The target was a STAS/SEC14 domain-containing protein from Catellatospora, of which the sequence used may represent a single domain. The binding site combined a hydrophobic patch on its strands with neighbouring helices and loops bearing charged, mostly acidic, side chains.

Target sequence: MSNSIYHDEYGTISHDGGVGLLELTWSPATDHISEADFKALMARFAQTAEQVPTKYVVVDARDLHHRPDADFDGWYDSNVTPCFDRAGVAKLAVLMRPAEAAEAEPSPEGPATFPTAYFDSMQSVRDWLRTG

Starting nanobody (VHH) sequence: QVQLVESGGGLVQAGGSLRLSCAASGFTSSSYVVAWFRRAPGKEREFVAAIIDLHGATFYTDSVKGRFTISRDHAKNTVSLQMNSLRPEDTAVYYCAADNLLLPSRSAEEYDYWGQGTRVTVSA

Here is the predicted structure of the unmutated complex.
């Protein structure tokens, strides 16, 4: 059973302890989110993975409308990826709107020790999380 | 000022290959989605492929999967679309588009920067 453990105007962090699933669901209010508030919620999400049993991470980005600044990739790899690595995250899935691009080809790399994959349906996410 | 210039279009027989390039200038950093769209005669622009900057993930519309490959060369500030096994229905004007997005969109209106287009004609 998934429980909301943090909620604000920009998103919800929920956790299903039975399967070790940590989920961030972005809200439509992100259309006007500042870069600082965007990074703060992402950092809270990443830090939460070290505080509760976390094997799988889902980012529901279907309502995410933020446009990042130029340093986002570096910031992500310094502030987000290490938290997931320390937590022992096995898989990270990004859920996109069905009207967005189709399933991504496997990403070659970043510093993470876990794969990231992109999907346009929650069922595809569930299927992928079960494969290994 | 962001500017995008496409090249590599032309006439090719069905089953052939073409490589399109999108030369980008005016980008100050790497947090951009670059996408290819195409517009066939009498039709709306449609999404073809995209590459995001975060770890270079690539995205394709179903009709081109396995035939087209998008890639980025950061040293040359170019994005390329390798088009293999071309079919007459791939005939279109191909546009590269870009914007500071986290994830690609199939909606052309999400992209603020566009090239002028390069024509691809695939003969039967």

All structures and binding effects were computed rather than measured, and may be mistaken. Residues are numbered sequentially along each chain, not by an antibody scheme. Each mutant was made from, and compared with, the baseline: the best design up to that point, initially the starting nanobody.

## Mutant 1: positions 55 and 102

Carrying His55→Phe + Leu102→Phe, the binder was predicted to interact far more weakly than the baseline. In CDR2, His55 had hydrogen-bonded to target Asp77, while Leu102 in CDR3 had nestled among target Phe38, Leu64, Pro68 and Phe72. No reliable binding arrangement emerged, and either the loss of a polar group or crowding by a ring could have been responsible.

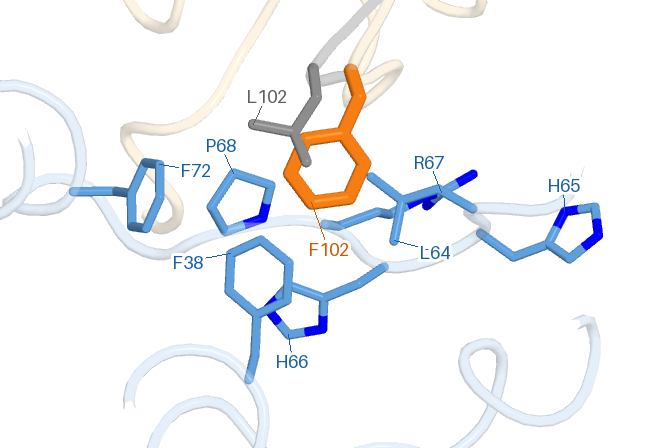
Leu102→Phe beside target Phe38, Leu64, Pro68 and Phe72, with the old side chain in gray, the new in orange and target residues in blue. Each close-up shows one of several predicted models, with close polar atoms joined by dashes; the discussion ignores those that don't recur across predictions.

## Mutant 2: position 31

Predicted binding with Ser31→Phe worsened. This CDR1 serine had hydrogen-bonded to the backbone of target Ala70, and the mutant could not be placed with confidence. Phenylalanine lacks the hydroxyl and may have been too bulky so near the target loop.

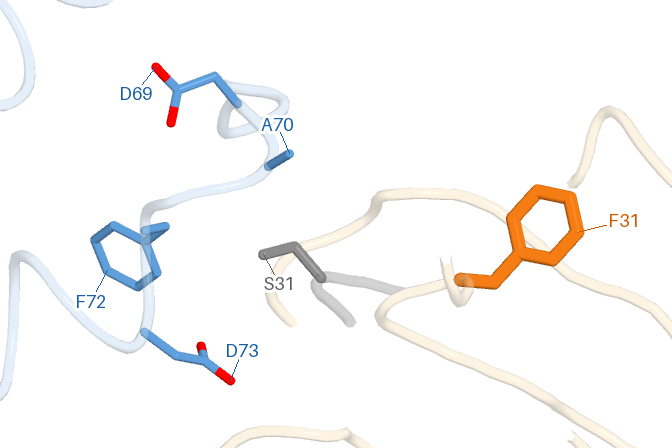
Ser31→Phe, overlaid on the baseline pose, near target Asp69, Ala70, Phe72 and Asp73.

## Mutant 3: position 53

The Asp53→Arg mutant was expected to bind the target better. Asp53 in CDR2 had placed a negative charge close to Asp73 on a target helix, whereas arginine lay against that residue and formed a salt bridge. Exchanging repulsion for attraction probably explained the gain, and this mutant became the baseline.

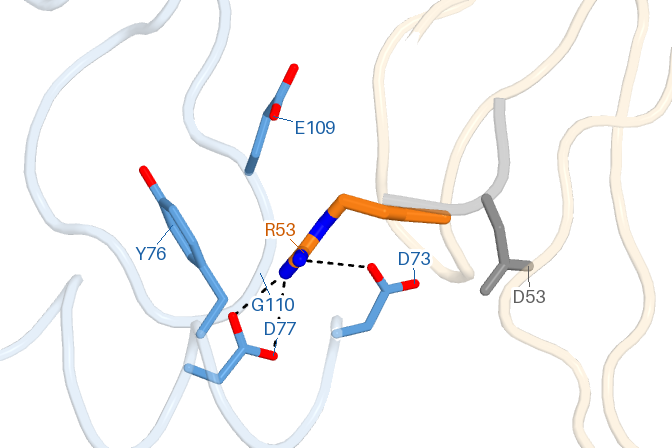
Asp53→Arg with target Asp73, Tyr76 and Asp77.

## Mutant 4: positions 28 and 104

The binder bearing Thr28→Trp + Pro104→Asn fell far short of the baseline in modelled binding. Thr28 in CDR1 had made no steady contact, but Pro104 in CDR3 had rested on target Met96. Asparagine may have removed both nonpolar packing and loop rigidity, although without a dependable complex the tryptophan could not be excluded as a cause.

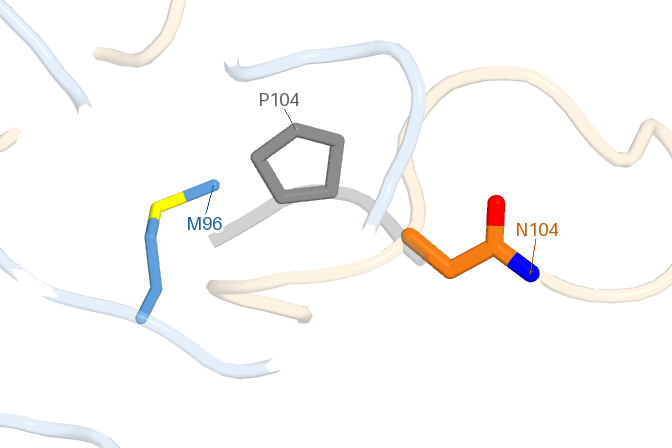
Pro104→Asn beside target Met96.

## Mutant 5: positions 55 and 59

With His55→Gln + Phe59→Met, the computed interaction was much weaker than that of the baseline. Within CDR2, His55 had touched target Gly110, and Phe59 had lain against target Met96, Ala102, Ala104 and Tyr118. Both changes exchanged a flat ring for a flexible chain, which plausibly fitted less snugly, but the mutant's position on the target was uncertain.

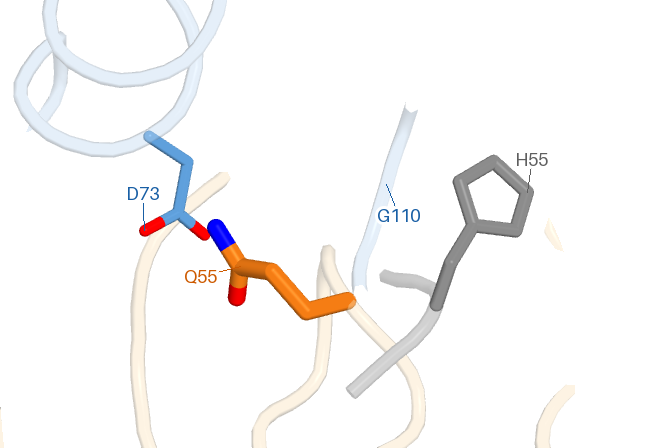
His55→Gln, overlaid on the baseline pose, near target Asp73 and Gly110.

## Mutant 6: positions 52 and 106

Predicted binding with Ile52→Thr + Arg106→Val improved greatly. Ile52 in CDR2 had leaned on target Tyr118, whereas threonine made no lasting contact. In CDR3, valine preserved the packing of Arg106 against target Ala99 but gave up its hydrogen bond to the backbone of target Ala101.

The binder also shifted. Its Ser31 now met target Ala70 and its Arg53 hydrogen-bonded to the backbone of target Asp69, while its His55 and Pro104 left target Gly110 and Met96, respectively. The smaller side chains may have let it settle more favourably, though neither change could be credited alone. Both joined Arg53 in the new baseline.

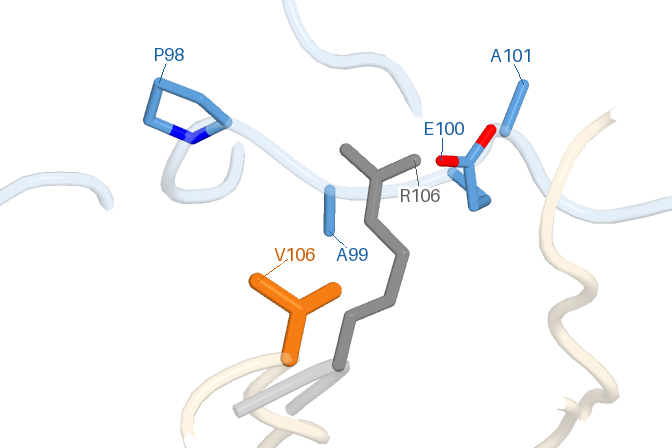
Arg106→Val with target Pro98, Ala99, Glu100 and Ala101.

## Mutant 7: positions 53 and 100

The Arg53→Gln + Asn100→Glu mutant was expected to bind far worse. Arg53 had engaged target Asp73 and the Asp69 backbone, and Asn100 in CDR3 had lain against target Arg67. No convincing complex was obtained. Neutral glutamine cannot form a salt bridge, and any attraction between the new glutamate and target Arg67 apparently failed to compensate.

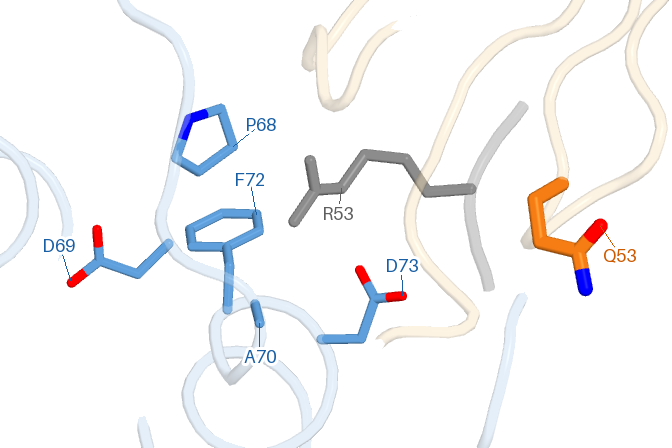
Arg53→Gln near target Asp69, Ala70 and Asp73.

## Mutant 8: position 59

With Phe59→Val, the binder greatly underperformed the baseline in predicted binding. The ring had spanned target Met96, Ala101 and Tyr118, and without it the binder found no well-defined position. Valine is also hydrophobic, so this single change suggested that the patch required the reach or flat face of phenylalanine as well.

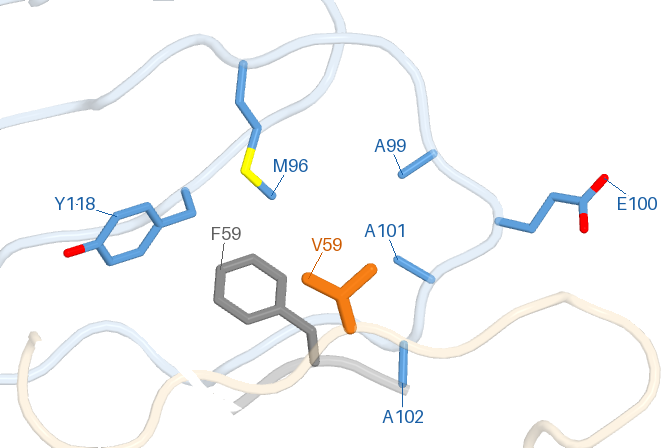
Phe59→Val with target Met96, Ala101 and Tyr118.

## Mutant 9: position 107

Carrying Ser107→Arg, the binder formed a weaker modelled interaction than the baseline. Neither side chain at this CDR3 position touched the target consistently. Elsewhere, binder His55 and Leu102 gained contacts with target Gly110 and Leu64, respectively, so the contacts did not explain the decline.

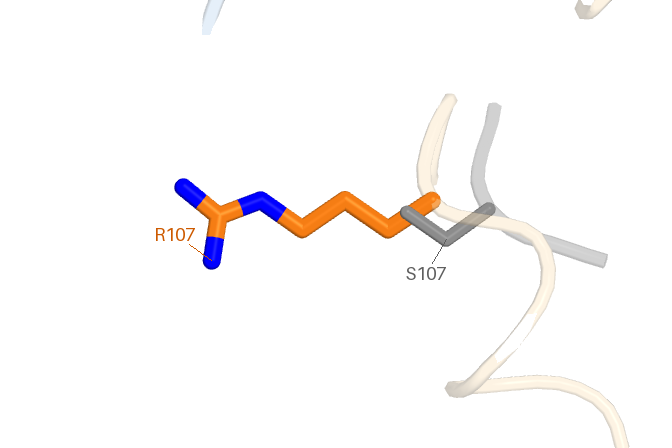
Ser107→Arg, with no target residue close enough to be drawn.

## Mutant 10: positions 58 and 103

Computed binding with Thr58→Trp + Leu103→Trp worsened sharply. Thr58 in CDR2 had only grazed target Ala104, but Leu103 in CDR3 had sat against target Val94, Met96 and Tyr118. An indole may have been too large for that hydrophobic patch, although the mutant could not be reliably placed and either tryptophan might have interfered.

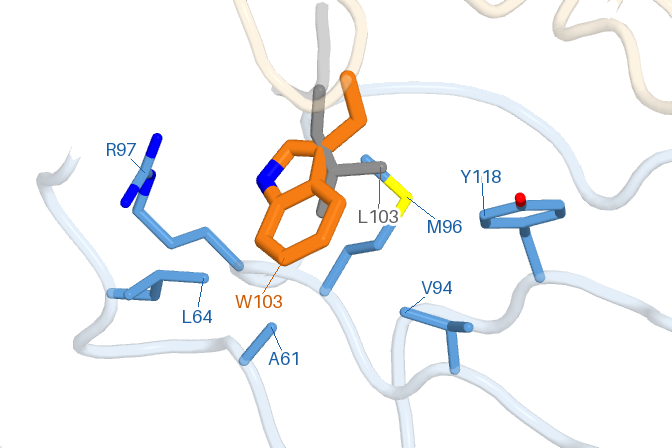
Leu103→Trp among target Leu64, Val94, Met96 and Tyr118.

## Mutant 11: positions 55 and 110

The His55→Phe + Glu110→Asp mutant was predicted to bind much worse. His55 had hydrogen-bonded to target Asp77 and touched target Glu109, while Glu110 in CDR3 had held target Arg67 through a salt bridge and a backbone hydrogen bond. The new arrangement was unresolved, but a phenyl ring cannot supply histidine's hydrogen bond, and the shorter aspartate may have reached the arginine poorly.

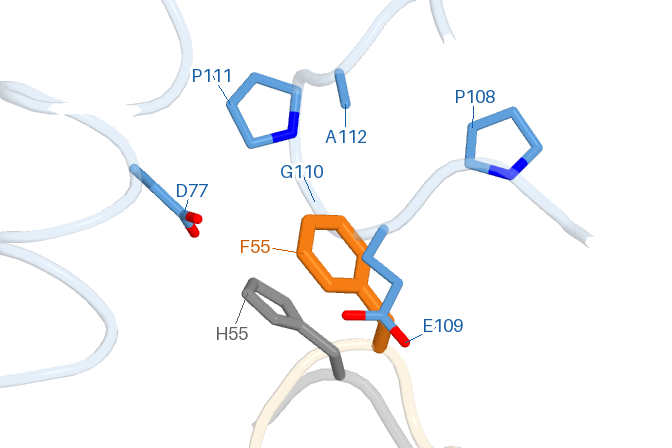
His55→Phe, overlaid on the baseline pose, near target Asp77, Glu109 and Gly110.

## Mutant 12: positions 53 and 57

The binder bearing Arg53→Phe + Ala57→Met trailed the baseline by a wide margin in predicted binding. Arg53 had paired with target Asp73, and Ala57 in CDR2 had fitted against target Tyr118. No trustworthy complex resulted, perhaps because phenylalanine offered the acid no countercharge, or because methionine needed more room than alanine.

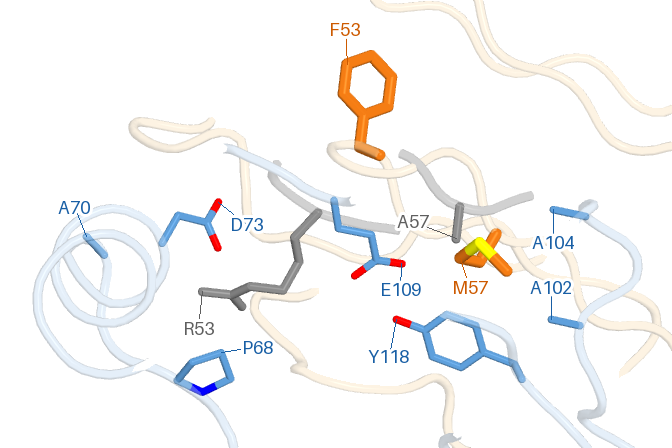
Arg53→Phe + Ala57→Met with target Ala70, Asp73, Glu109 and Tyr118.

## Mutant 13: positions 59 and 100

With Phe59→Arg + Asn100→Leu, the modelled interaction was far weaker than that of the baseline. Phe59 had covered target Met96, Ala101 and Tyr118, and Asn100 had adjoined target Arg67. The mutant's placement was uncertain. A charge facing a nonpolar patch and a hydrocarbon beside a charged residue were both plausible mismatches.

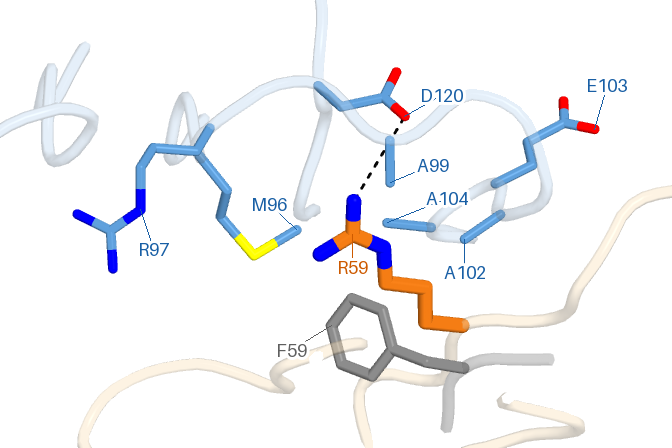
Phe59→Arg near target Met96, Ala102, Ala104 and Asp120.

## Mutant 14: positions 56 and 106

Predicted binding with Gly56→Asp + Val106→Arg declined. Position 56 in CDR2 made no steady contact before or after. Val106 had touched only target Ala99, whereas the restored arginine extended along target Ala99, Glu100, Ala101 and Ala102, and packing also increased elsewhere. These contacts did not account for the loss. Aspartate may have constrained the CDR2 turn or been repelled by the acidic target, but its effect was not isolated.

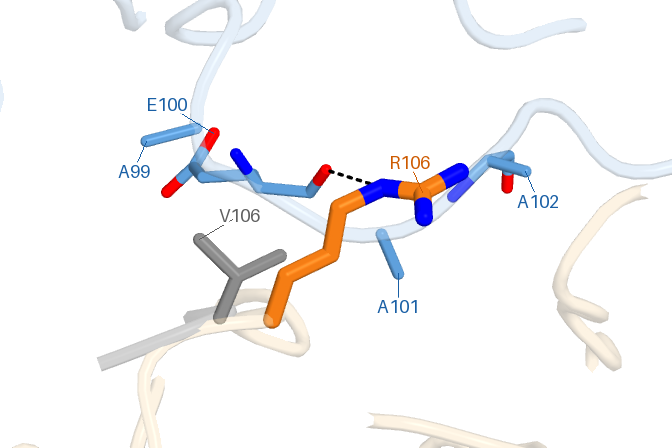
Val106→Arg alongside target Ala99, Glu100, Ala101 and Ala102.

## Mutant 15: position 55

The His55→Ala mutant was expected to bind far less well. Alanine still touched target Glu109 but lost the hydrogen bond to target Asp77. Binder Ser31 and Arg53 also let go of target Ala70 and Asp69, binder Asn100 moved from target Arg67 to Pro68, and binder Leu102 reached target Phe38. Histidine therefore seemed both to supply a polar partner and to help position the wider interface.

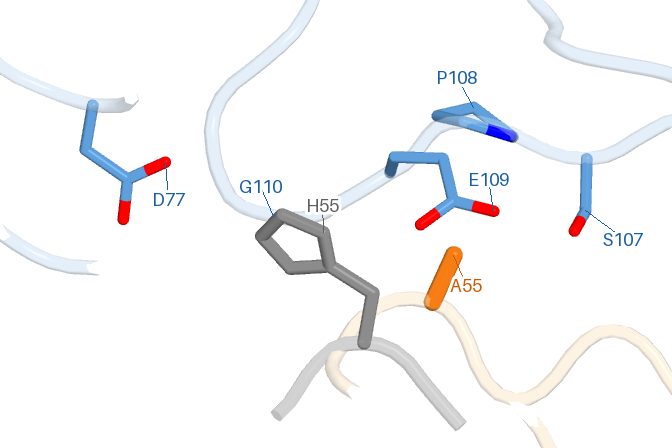
His55→Ala with target Asp77, Glu109 and Gly110.

## Mutant 16: position 58

With Thr58→Ile, the binder underperformed the baseline in computed binding. Threonine had merely brushed target Ala104, whereas Ile58 made a backbone hydrogen bond to target Glu103, and the backbone of binder framework residue Tyr60 bonded to that of target Ala101. The added bonds left the decline unexplained.

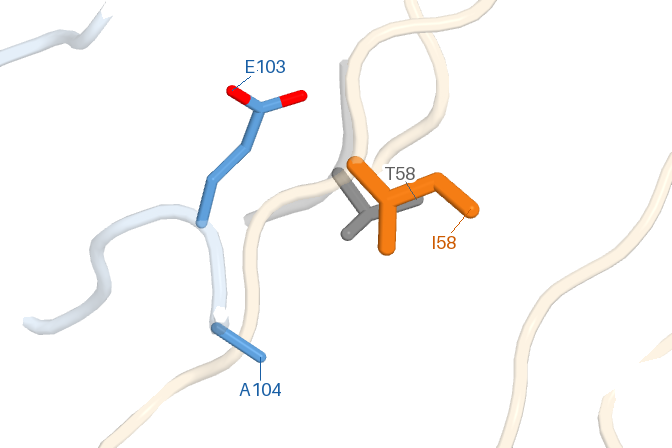
Thr58→Ile beside target Glu103 and Ala104.

## Mutant 17: position 103

Carrying Leu103→Met, the binder was predicted to interact much more weakly than the baseline. Methionine kept leucine's contacts with target Met96 and Tyr118 but lost target Val94, and new packing elsewhere on target Gly110 and Leu64 did not compensate. Branched leucine probably filled this patch better than a flexible, unbranched chain of similar size.

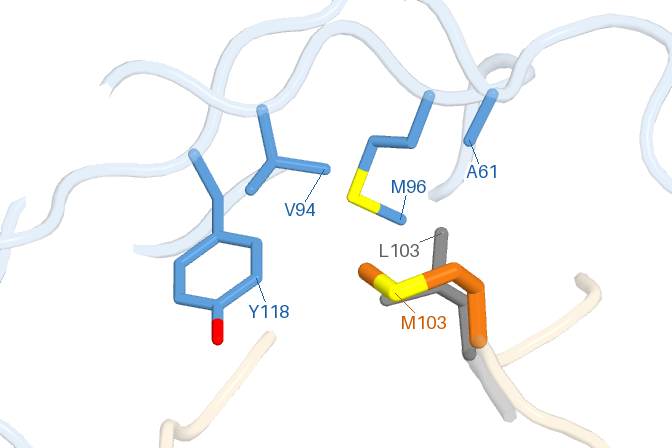
Leu103→Met among target Ala61, Val94, Met96 and Tyr118.

## Mutant 18: positions 59 and 110

Modelled binding with Phe59→Leu + Glu110→Gln deteriorated greatly. The changes removed the aromatic ring that had faced target Met96, Ala101 and Tyr118, and the charge that had paired with target Arg67. No credible binding arrangement remained, and either loss may have been sufficient.

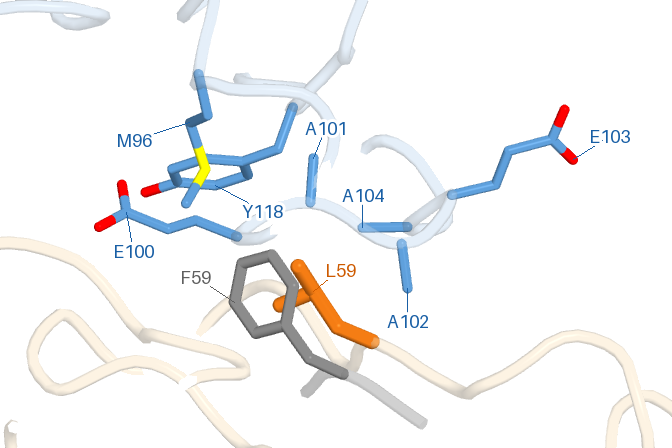
Phe59→Leu with target Met96, Ala101 and Tyr118.

## The resulting interface

The best design was mutant 6, which carried Ile52→Thr + Asp53→Arg + Arg106→Val relative to the starting nanobody and was predicted to bind far better than it.

Final sequence: QVQLVESGGGLVQAGGSLRLSCAASGFTSSSYVVAWFRRAPGKEREFVAAITRLHGATFYTDSVKGRFTISRDHAKNTVSLQMNSLRPEDTAVYYCAADNLLLPSVSAEEYDYWGQGTRVTVSA

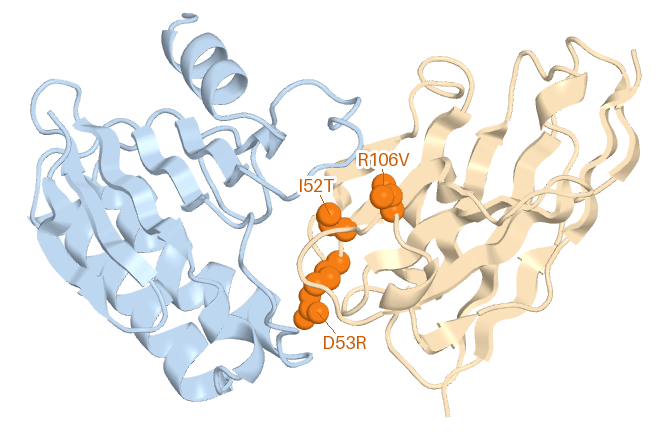
The final complex, with the target in pale blue, the binder in pale orange and the side chains changed from the start as orange spheres.

The predictions favoured a binder with closely fitted hydrophobic side chains: an aromatic Phe59 against target Met96 and Tyr118, and a branched Leu103 that also reached target Val94. Single changes at both positions indicated that hydrophobicity alone was insufficient. Binder Ala57 and Leu102 added packing on target Tyr118 and on target Pro68 and Phe72, respectively, although neither was varied alone.

Around this core, the predictions favoured complementary polar groups: a positive Arg53 facing target Asp73, a hydrogen-bonding His55 facing target Asp77 and, on less direct evidence, acidic Asp99 and Glu110 facing target Arg67. The smaller Thr52 and Val106 were favoured as a pair. The computed outcomes argued against an acid at binder position 53, a bulky ring at 31, arginine at 107, isoleucine at 58, and every replacement tried for His55, Phe59 or Leu103. They also cautioned against pursuing contacts for their own sake, since several mutants gained contacts while losing predicted affinity.